Working Through a Minibinder Design, One Step at a Time

The target is a DUF4365 domain-containing protein from Rugamonas rubra, and the binder is a 64-residue minibinder.

Target sequence: MKNGESILADRLAENLAIMVLTRVPGLQLSRPDRSTGLDFIATLSNHSNGNGDSTVFGVLIKSTMNIEKIVGPDGVVEGNTAASIAKVAQNSTVPAALLVIDLATEEARFGWVPHPAHDFGKHGTSTGQLQTVIATKMELESAITKFRLAQKIGSASTTK

Starting binder sequence: SEEELLRRLIRLFRRWPRLLRRRPSSSDYRNLYDYYFDFLRFLRRVARKYDDDFFRRVIPVIDR

Every structure and every verdict on binding below was computed, not measured in a laboratory.

Problem: What happens to binding of the target when the binder carries Arg8 to Thr, Leu9 to Ile and Asp28 to Gln?

Solution: Binding probably deteriorates, and by a large margin, so the parent sequence stays as it was. In the binder's first helix, Arg8 forms a salt bridge with target Glu106, packs against target Leu12 and hydrogen-bonds to the backbone of target Leu103. Thr8 keeps the last two but has no charge to offer Glu106, which may be part of the cost. Ile9 loses touch with target Arg11. In the loop, Gln28 gains hydrogen bonds to the backbone of target Thr22, Val24 and Leu27, yet these don't appear to compensate.

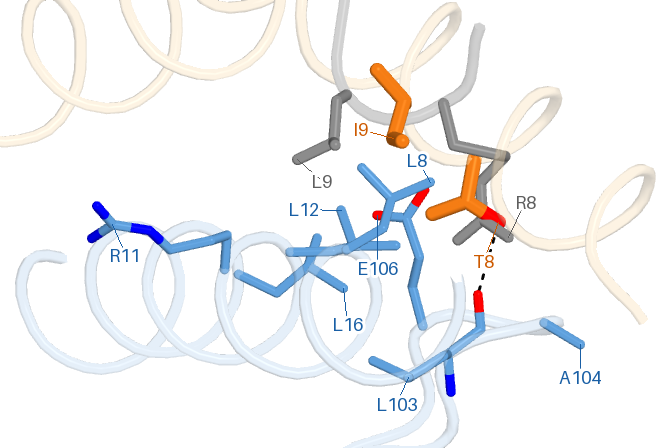
Binder substitutions Arg8 to Thr and Leu9 to Ile, with the old side chains in gray, the new ones in orange and target residues including Leu8, Arg11, Leu12, Leu103 and Glu106 in blue. These views use one predicted model apiece and draw its polar contacts as dashes; the description keeps to bonds found in a majority of the models.

Problem: Does the combination of Glu2 to Val, Leu32 to Phe and Phe42 to Gly strengthen the binding of the binder to the target?

Solution: No, binding is predicted to get much weaker, and the parent sequence is kept. In the parent, Glu2 at the start of helix 1 rests on target Gly4 and Leu8, while Phe42 in helix 2 covers target Ile7, Leu8 and Arg11. Leu32 makes only slight contact. The variant can't be placed reliably on the target, so there are no new contacts to read. Glycine has no side chain to fill the space left by phenylalanine, a likely weakness, though the three substitutions can't be separated.

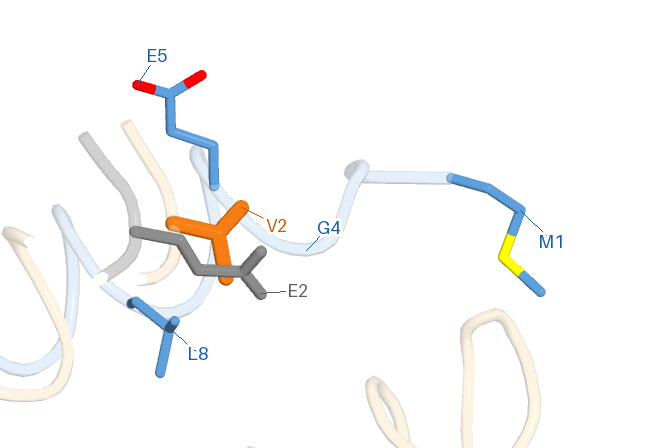
Binder substitution Glu2 to Val, shown with target residues Met1, Gly4, Glu5 and Leu8.

Problem: Determine whether binding rises after Leu5 to Arg, Arg8 to Phe and Phe42 to Tyr.

Solution: It is predicted to fall, and far, so none of the three is carried forward. Leu5 sits in helix 1 against target Glu5, Leu8 and Ala9. Arg8 holds target Glu106 and the backbone of target Leu103, and Phe42 packs on target Ile7, Leu8 and Arg11. The model finds no dependable placement for the variant. One plausible reason is that charge and grease have traded places: Arg5 brings a charge to a largely nonpolar contact, while Phe8 can't pair with Glu106.

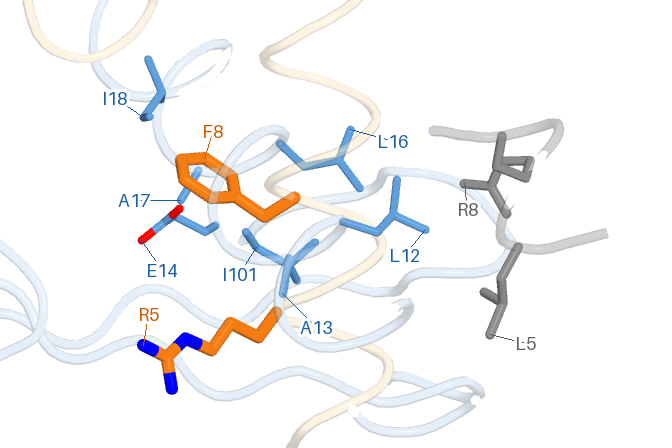
Binder substitutions Arg8 to Phe and Leu5 to Arg, laid onto the earlier design's pose, with target residues including Leu12, Leu16, Ala17 and Ile101.

Problem: I'm deciding whether to order the variant of this binder with Glu2 to Phe, Leu12 to Met and Phe42 to Met. Does it bind the target better or worse than the parent sequence?

Solution: Worse; binding is expected to drop sharply, and the parent sequence stands. There, Leu12, midway along helix 1, packs on target Asn15, Leu16 and Met19. Glu2 and Phe42 both touch target Leu8. Again the variant has no trustworthy pose. All three newcomers are hydrophobic, as were two of the residues they replace, so the parent's contacts don't explain why the loss is so large.

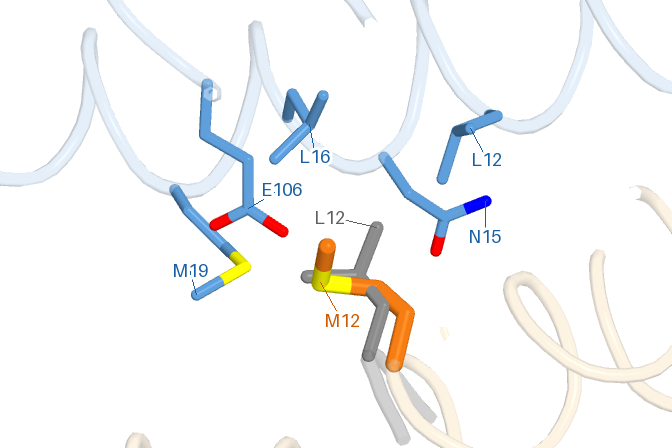
Binder substitution Leu12 to Met, shown with target residues Leu12, Asn15, Leu16, Met19 and Glu106.

Problem: What happens to binding of the target when the binder carries Leu12 to Val, Asp28 to Pro and Asp38 to Glu?

Solution: Binding probably improves, and all three substitutions enter the parent sequence. Val12 still packs on target Asn15 and Leu16, and exchanges target Met19 for target Leu12. Pro28 settles against target Gln28, which Asp28 hardly met. In helix 2, Asp38 pairs with target Arg11 but lies close to the like charge of target Glu14; Glu38 pairs with target Arg31 instead. Leaving that repulsion behind may help, but the three changes arrived together and the gain can't be assigned to one.

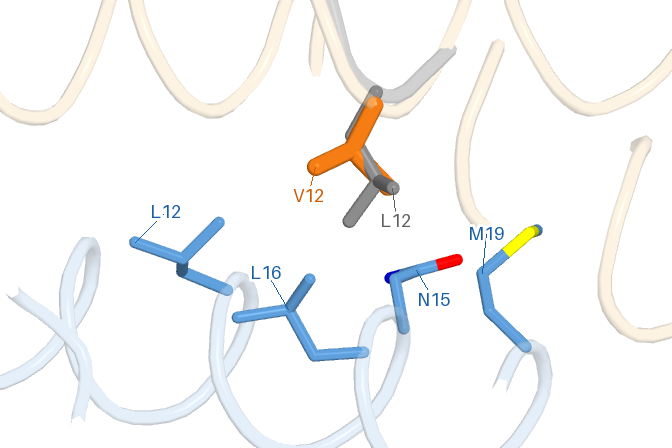
Binder substitution Leu12 to Val, shown with target residues Leu12, Asn15, Leu16 and Met19.

Problem: Does the combination of Arg8 to Glu, Leu19 to Ala and Tyr35 to Asn strengthen the binding of the binder to the target?

Solution: No, binding is predicted to become much weaker, and the parent sequence is unchanged. Its Arg8 pairs with target Glu106, its Leu19 packs on target Met19 and Thr22, and its Tyr35, in helix 2, lies on target Ile18, Leu29, Arg31 and Phe40. No reliable pose emerges for the variant. Glu8 would set a negative charge where the parent meets negative Glu106, a likely source of trouble. The smaller Ala19 and polar Asn35 may add to it.

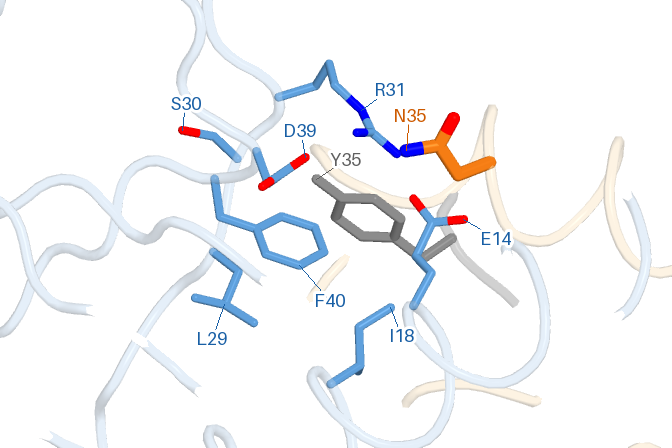
Binder substitution Tyr35 to Asn, shown with target residues including Ile18, Leu29, Ser30, Arg31 and Phe40.

Problem: Determine whether binding rises after Glu2 to Asn, Tyr29 to Lys and Leu32 to Pro.

Solution: No, it is predicted to fall a long way, and the parent sequence remains. In it, Glu2 packs on target Gly4, Glu5 and Leu8 and hydrogen-bonds to the backbone of target Glu5. Leu32 packs on target Thr22, and Tyr29 makes only faint contact with target Gly26. The variant's placement is too uncertain to compare contacts. Proline commonly disrupts helices, and position 32 lies within helix 2, so Pro32 is a reasonable suspect, not a proven one.

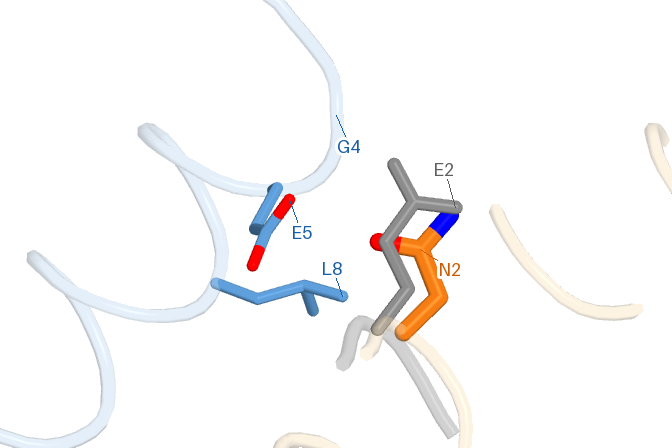
Binder substitution Glu2 to Asn, shown with target residues Gly4, Glu5 and Leu8.

Problem: I'm deciding whether to order the variant of this binder with Trp16 to Gln, Asn31 to Ala and Phe39 to Asn. Does it bind the target better or worse than the parent sequence?

Solution: Worse; a large drop in binding is predicted, and the parent sequence holds its place. Trp16 in helix 1 packs on target Ile18 and Met19 and hydrogen-bonds to target Asn15. Gln16 keeps hydrogen bonding to Asn15 but loses the packing. Asn39 hydrogen-bonds to target Arg11 and Asn15, where Phe39 packed on them. Ala31 loses the hydrogen bond to the backbone of target Leu29. Polar contacts probably don't repay the loss of two broad aromatic surfaces.

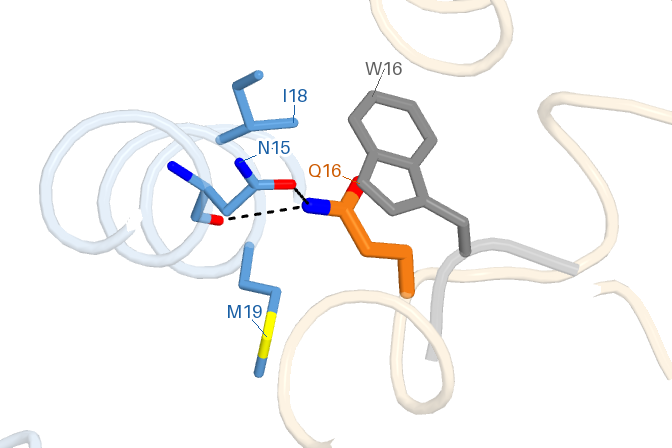
Binder substitution Trp16 to Gln, shown with target residues Asn15, Ile18 and Met19.

Problem: What happens to binding of the target when the binder carries Leu9 to Tyr, Leu32 to His and Phe42 to Met?

Solution: Binding probably deteriorates greatly, so the parent sequence carries on. The binder shifts on the target. Tyr9 keeps target Arg11 and Leu12 but leaves target Leu8; His32 loses target Thr22; Met42 gives up target Ile7. Elsewhere, Asn31 loses its hydrogen bond to the backbone of target Leu29. The bulkier, partly polar Tyr9 may fit less well among these helices, though the shift could owe as much to the other two.

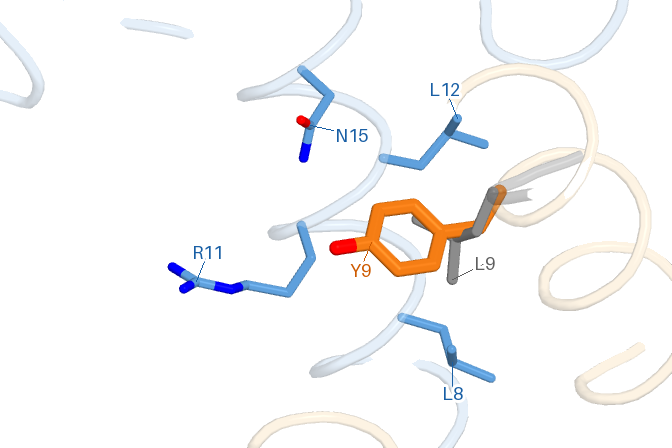
Binder substitution Leu9 to Tyr, shown with target residues Leu8, Arg11, Leu12 and Asn15.

Problem: Does the combination of Glu2 to Trp, Val12 to Glu and Pro28 to His strengthen the binding of the binder to the target?

Solution: No, binding is predicted to get far weaker, and the parent sequence is retained. Val12 packs on target Leu12, Asn15 and Leu16; Glu12 keeps only Asn15, adding a hydrogen bond to it, and comes close to the like charge of target Glu106. Binder Arg15 also loses its salt bridge with Glu106. Trp2 lets go of target Glu5, while His28 gains contacts with target Gly26 and Leu27. The buildup of negative charge beside Glu106 is a likely contributor.

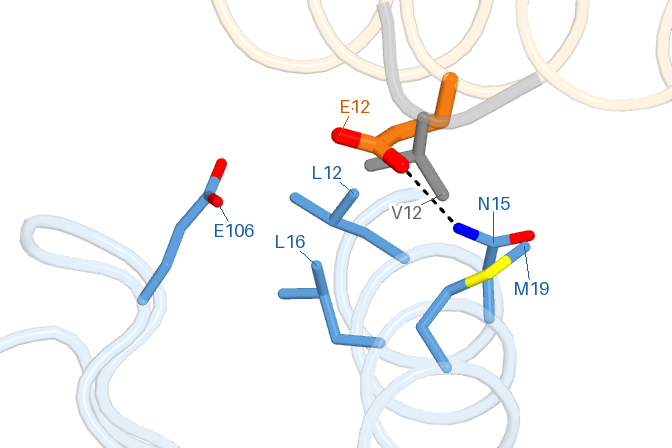
Binder substitution Val12 to Glu, shown with target residues Leu12, Asn15, Leu16, Met19 and Glu106.

Problem: Determine whether binding rises after Leu5 to Phe, Leu9 to Met and Tyr35 to Arg.

Solution: It is predicted to fall steeply, and the parent sequence keeps all three of its residues. Leu5 and Leu9 both pack on target Leu8 from helix 1, and Tyr35 packs on target Ile18, Leu29, Arg31 and Phe40 from helix 2. The variant yields no pose worth reading. Arg35 would bring a positive charge near target Arg31, which is probably unfavorable; the parent's contacts say less about Phe5 and Met9, both still hydrophobic.

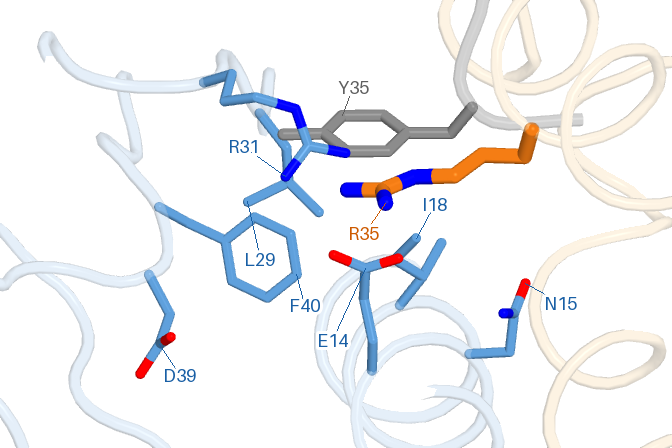
Binder substitution Tyr35 to Arg, laid onto the earlier design's pose, with target residues including Ile18, Leu29, Arg31 and Phe40.

Problem: I'm deciding whether to order the variant of this binder with Leu9 to Phe, Arg15 to Gln and Arg23 to Glu. Does it bind the target better or worse than the parent sequence?

Solution: Worse; binding is predicted to drop, clearly though not drastically, and the parent sequence stays. Phe9 trades target Leu8 for target Asn15. Gln15 still packs on target Met19 but, being uncharged, can't keep the salt bridge with target Glu106. Glu23, in the loop, loses the hydrogen bond Arg23 makes to the backbone of target Thr22. Binder Arg11 now pairs with Glu106, which may soften the loss.

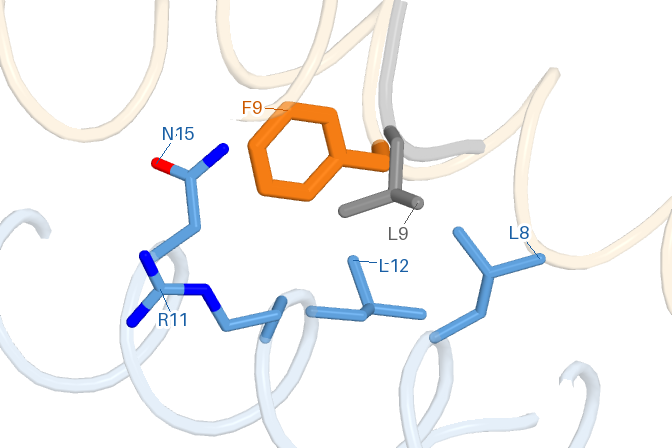
Binder substitution Leu9 to Phe, shown with target residues Leu8, Arg11, Leu12 and Asn15.

Problem: What happens to binding of the target when the binder carries Ser27 to Pro, Tyr35 to Leu and Val46 to Ala?

Solution: Binding probably improves, and all three substitutions join the parent sequence. Leu35 still packs on target Leu29, Arg31 and Phe40, but gives up target Ile18 and the hydrogen bonds to the backbone of target Ser30 and Arg31. Position 27 has no lasting contact before or after, and Ala46 drops target Leu8. Nearby, binder Phe39 picks up target Glu14 and Ile18. With so many contacts lost as well as gained, the interface doesn't clearly explain the improvement.

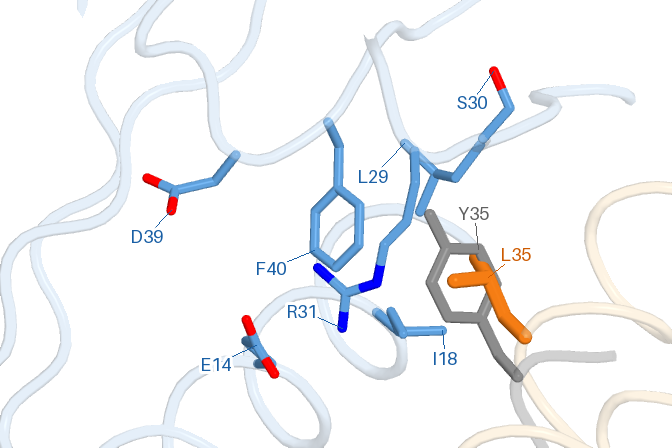
Binder substitution Tyr35 to Leu, shown with target residues including Ile18, Leu29, Ser30, Arg31 and Phe40.

Problem: Does the combination of Leu5 to Tyr, Leu6 to Ala and Glu38 to Ser strengthen the binding of the binder to the target?

Solution: No, much weaker binding is predicted, and the parent sequence is left alone. Its Leu5 and Leu6 both pack on target Leu8, and its Glu38 forms a salt bridge with target Arg31. The variant has no dependable pose. Ser38 carries no charge to pair with Arg31, and Ala6 offers less surface to Leu8; either could matter, as could Tyr5.

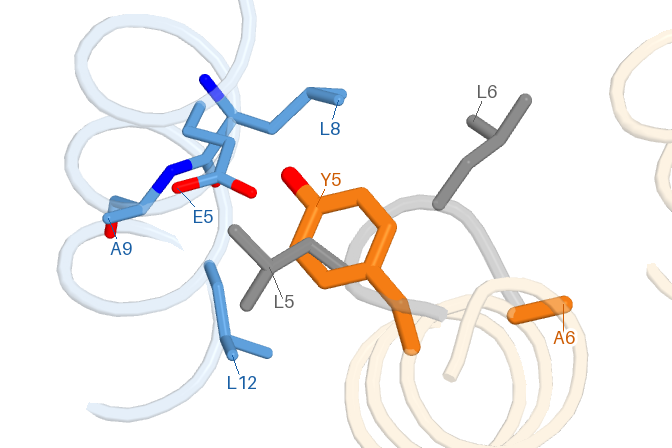
Binder substitutions Leu5 to Tyr and Leu6 to Ala, laid onto the earlier design's pose, with target residues Glu5, Leu8, Ala9 and Leu12.

Problem: Determine whether binding rises after Arg8 to Lys, Leu9 to Asp and Phe13 to Leu.

Solution: No, a large fall is predicted, and the parent sequence goes on unchanged. Leu9 now packs on target Arg11, Leu12 and Asn15, and Arg8 on target Leu12, with a hydrogen bond to the backbone of target Leu103. Phe13 has little contact to lose. Where the variant would sit is unclear. Asp9 would place a charge against Leu12 in exchange for a hydrophobic side chain, which is probably costly even with Arg11 nearby.

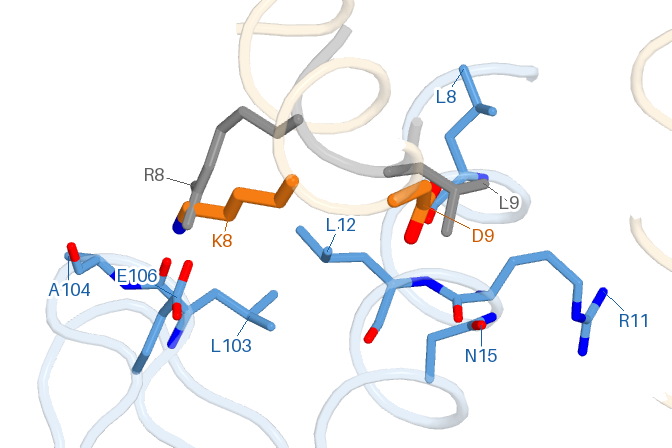
Binder substitutions Leu9 to Asp and Arg8 to Lys, laid onto the earlier design's pose, with target residues including Arg11, Leu12, Asn15, Leu103 and Glu106.

Problem: I'm deciding whether to order the variant of this binder with Leu5 to Tyr, Leu6 to Arg and Arg8 to Tyr. Does it bind the target better or worse than the parent sequence?

Solution: Worse; the predicted drop is large, and the parent sequence remains in place. All three positions lie in helix 1, where Leu5 and Leu6 meet target Leu8 and Arg8 reaches the backbone of target Leu103. The model can't settle the variant on the target. Arg6 would swap a hydrophobic partner of Leu8 for a charged one, a plausible part of the damage.

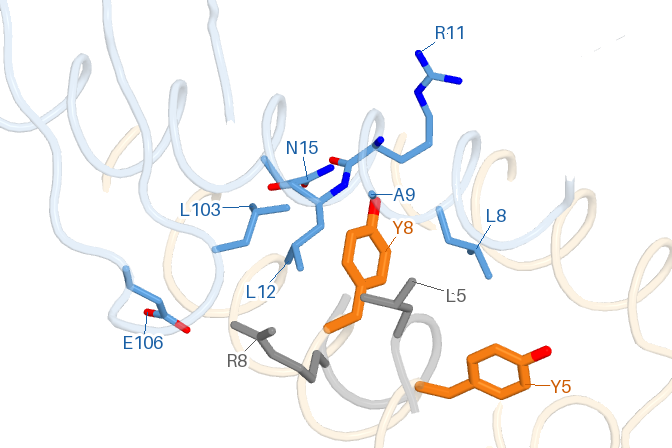
Binder substitutions Arg8 to Tyr and Leu5 to Tyr, laid onto the earlier design's pose, with target residues including Leu8, Ala9, Leu12, Leu103 and Glu106.

Problem: What happens to binding of the target when the binder carries Arg8 to Lys, Tyr29 to Met and Leu32 to Glu?

Solution: Binding probably deteriorates, plainly rather than severely, and the parent sequence is kept. Lys8 still packs on target Leu12 but loses the hydrogen bond to the backbone of target Leu103. Met29 keeps target Gln28 and loses target Gly26. Glu32 no longer packs on target Thr22. Lysine keeps arginine's charge but not its hydrogen bond here, so charge alone may not be enough at position 8.

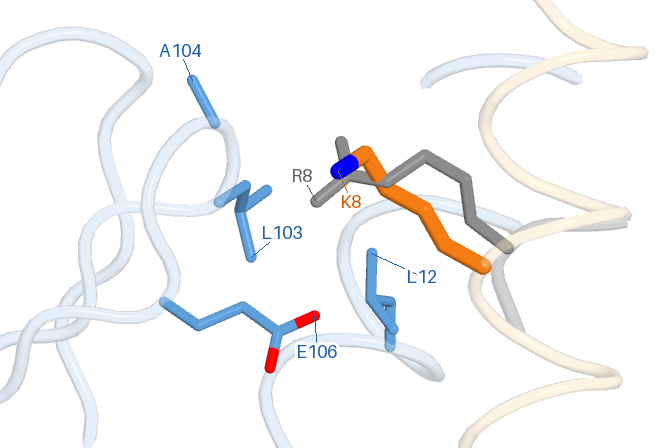
Binder substitution Arg8 to Lys, shown with target residues Leu12, Leu103, Ala104 and Glu106.

The overall best is therefore the parent sequence as it now stands, with Val12, Pro27, Pro28, Leu35, Glu38 and Ala46. It is predicted to bind far better than the starting sequence.

Final binder sequence: SEEELLRRLIRVFRRWPRLLRRRPSSPPYRNLYDLYFEFLRFLRRAARKYDDDFFRRVIPVIDR

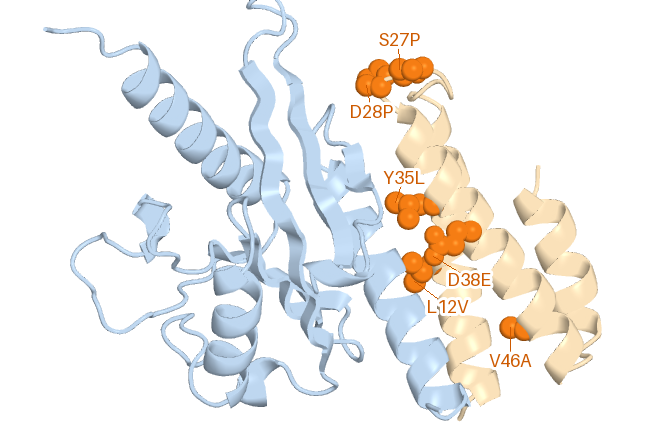
The whole final complex, with the target in pale blue, the binder in pale orange and the side chains that differ from the start as orange spheres.

What does this target want from a binder? Every step changed three residues at once, so these lessons are what the predictions favor, not proof about single positions.

Along helix 1, they favor leucine at positions 5, 6 and 9, facing target Leu8, Arg11, Leu12 and Asn15. Every replacement tried there, whether polar, charged, aromatic or merely a different hydrophobic, came in a weaker combination. Position 12 seems to suit a compact hydrophobic: valine came with a gain, methionine and glutamate with losses. Trp16 and Leu19 extend the packing to target Ile18, Met19 and Thr22.

Arginine is favored at position 8, where it reaches the backbone of target Leu103; threonine, phenylalanine, tyrosine, glutamate and lysine all came with losses. Arg15 offers a positive charge to target Glu106, and Arg23 reaches the backbone of target Thr22. Glu2, close to target Gly4, Glu5 and Leu8, also outlasted every alternative.

On helix 2, Phe39 and Phe42 supply broad hydrophobic contact, and Leu32 covers target Thr22. Position 35 accepts leucine against target Leu29, Arg31 and Phe40, while asparagine and arginine came with large losses. Glu38 pairs with target Arg31. Proline at 27 and 28 came with gains, though few contacts explain why.

The things to avoid are negative charge near target Glu106, charged residues in place of the leucines facing target Leu8 and Leu12, and polar replacements for the large aromatics at 16 and 39. Keeping a side chain's general character is no guarantee either: several like-for-like hydrophobic swaps sat in combinations that were predicted to bind much worse.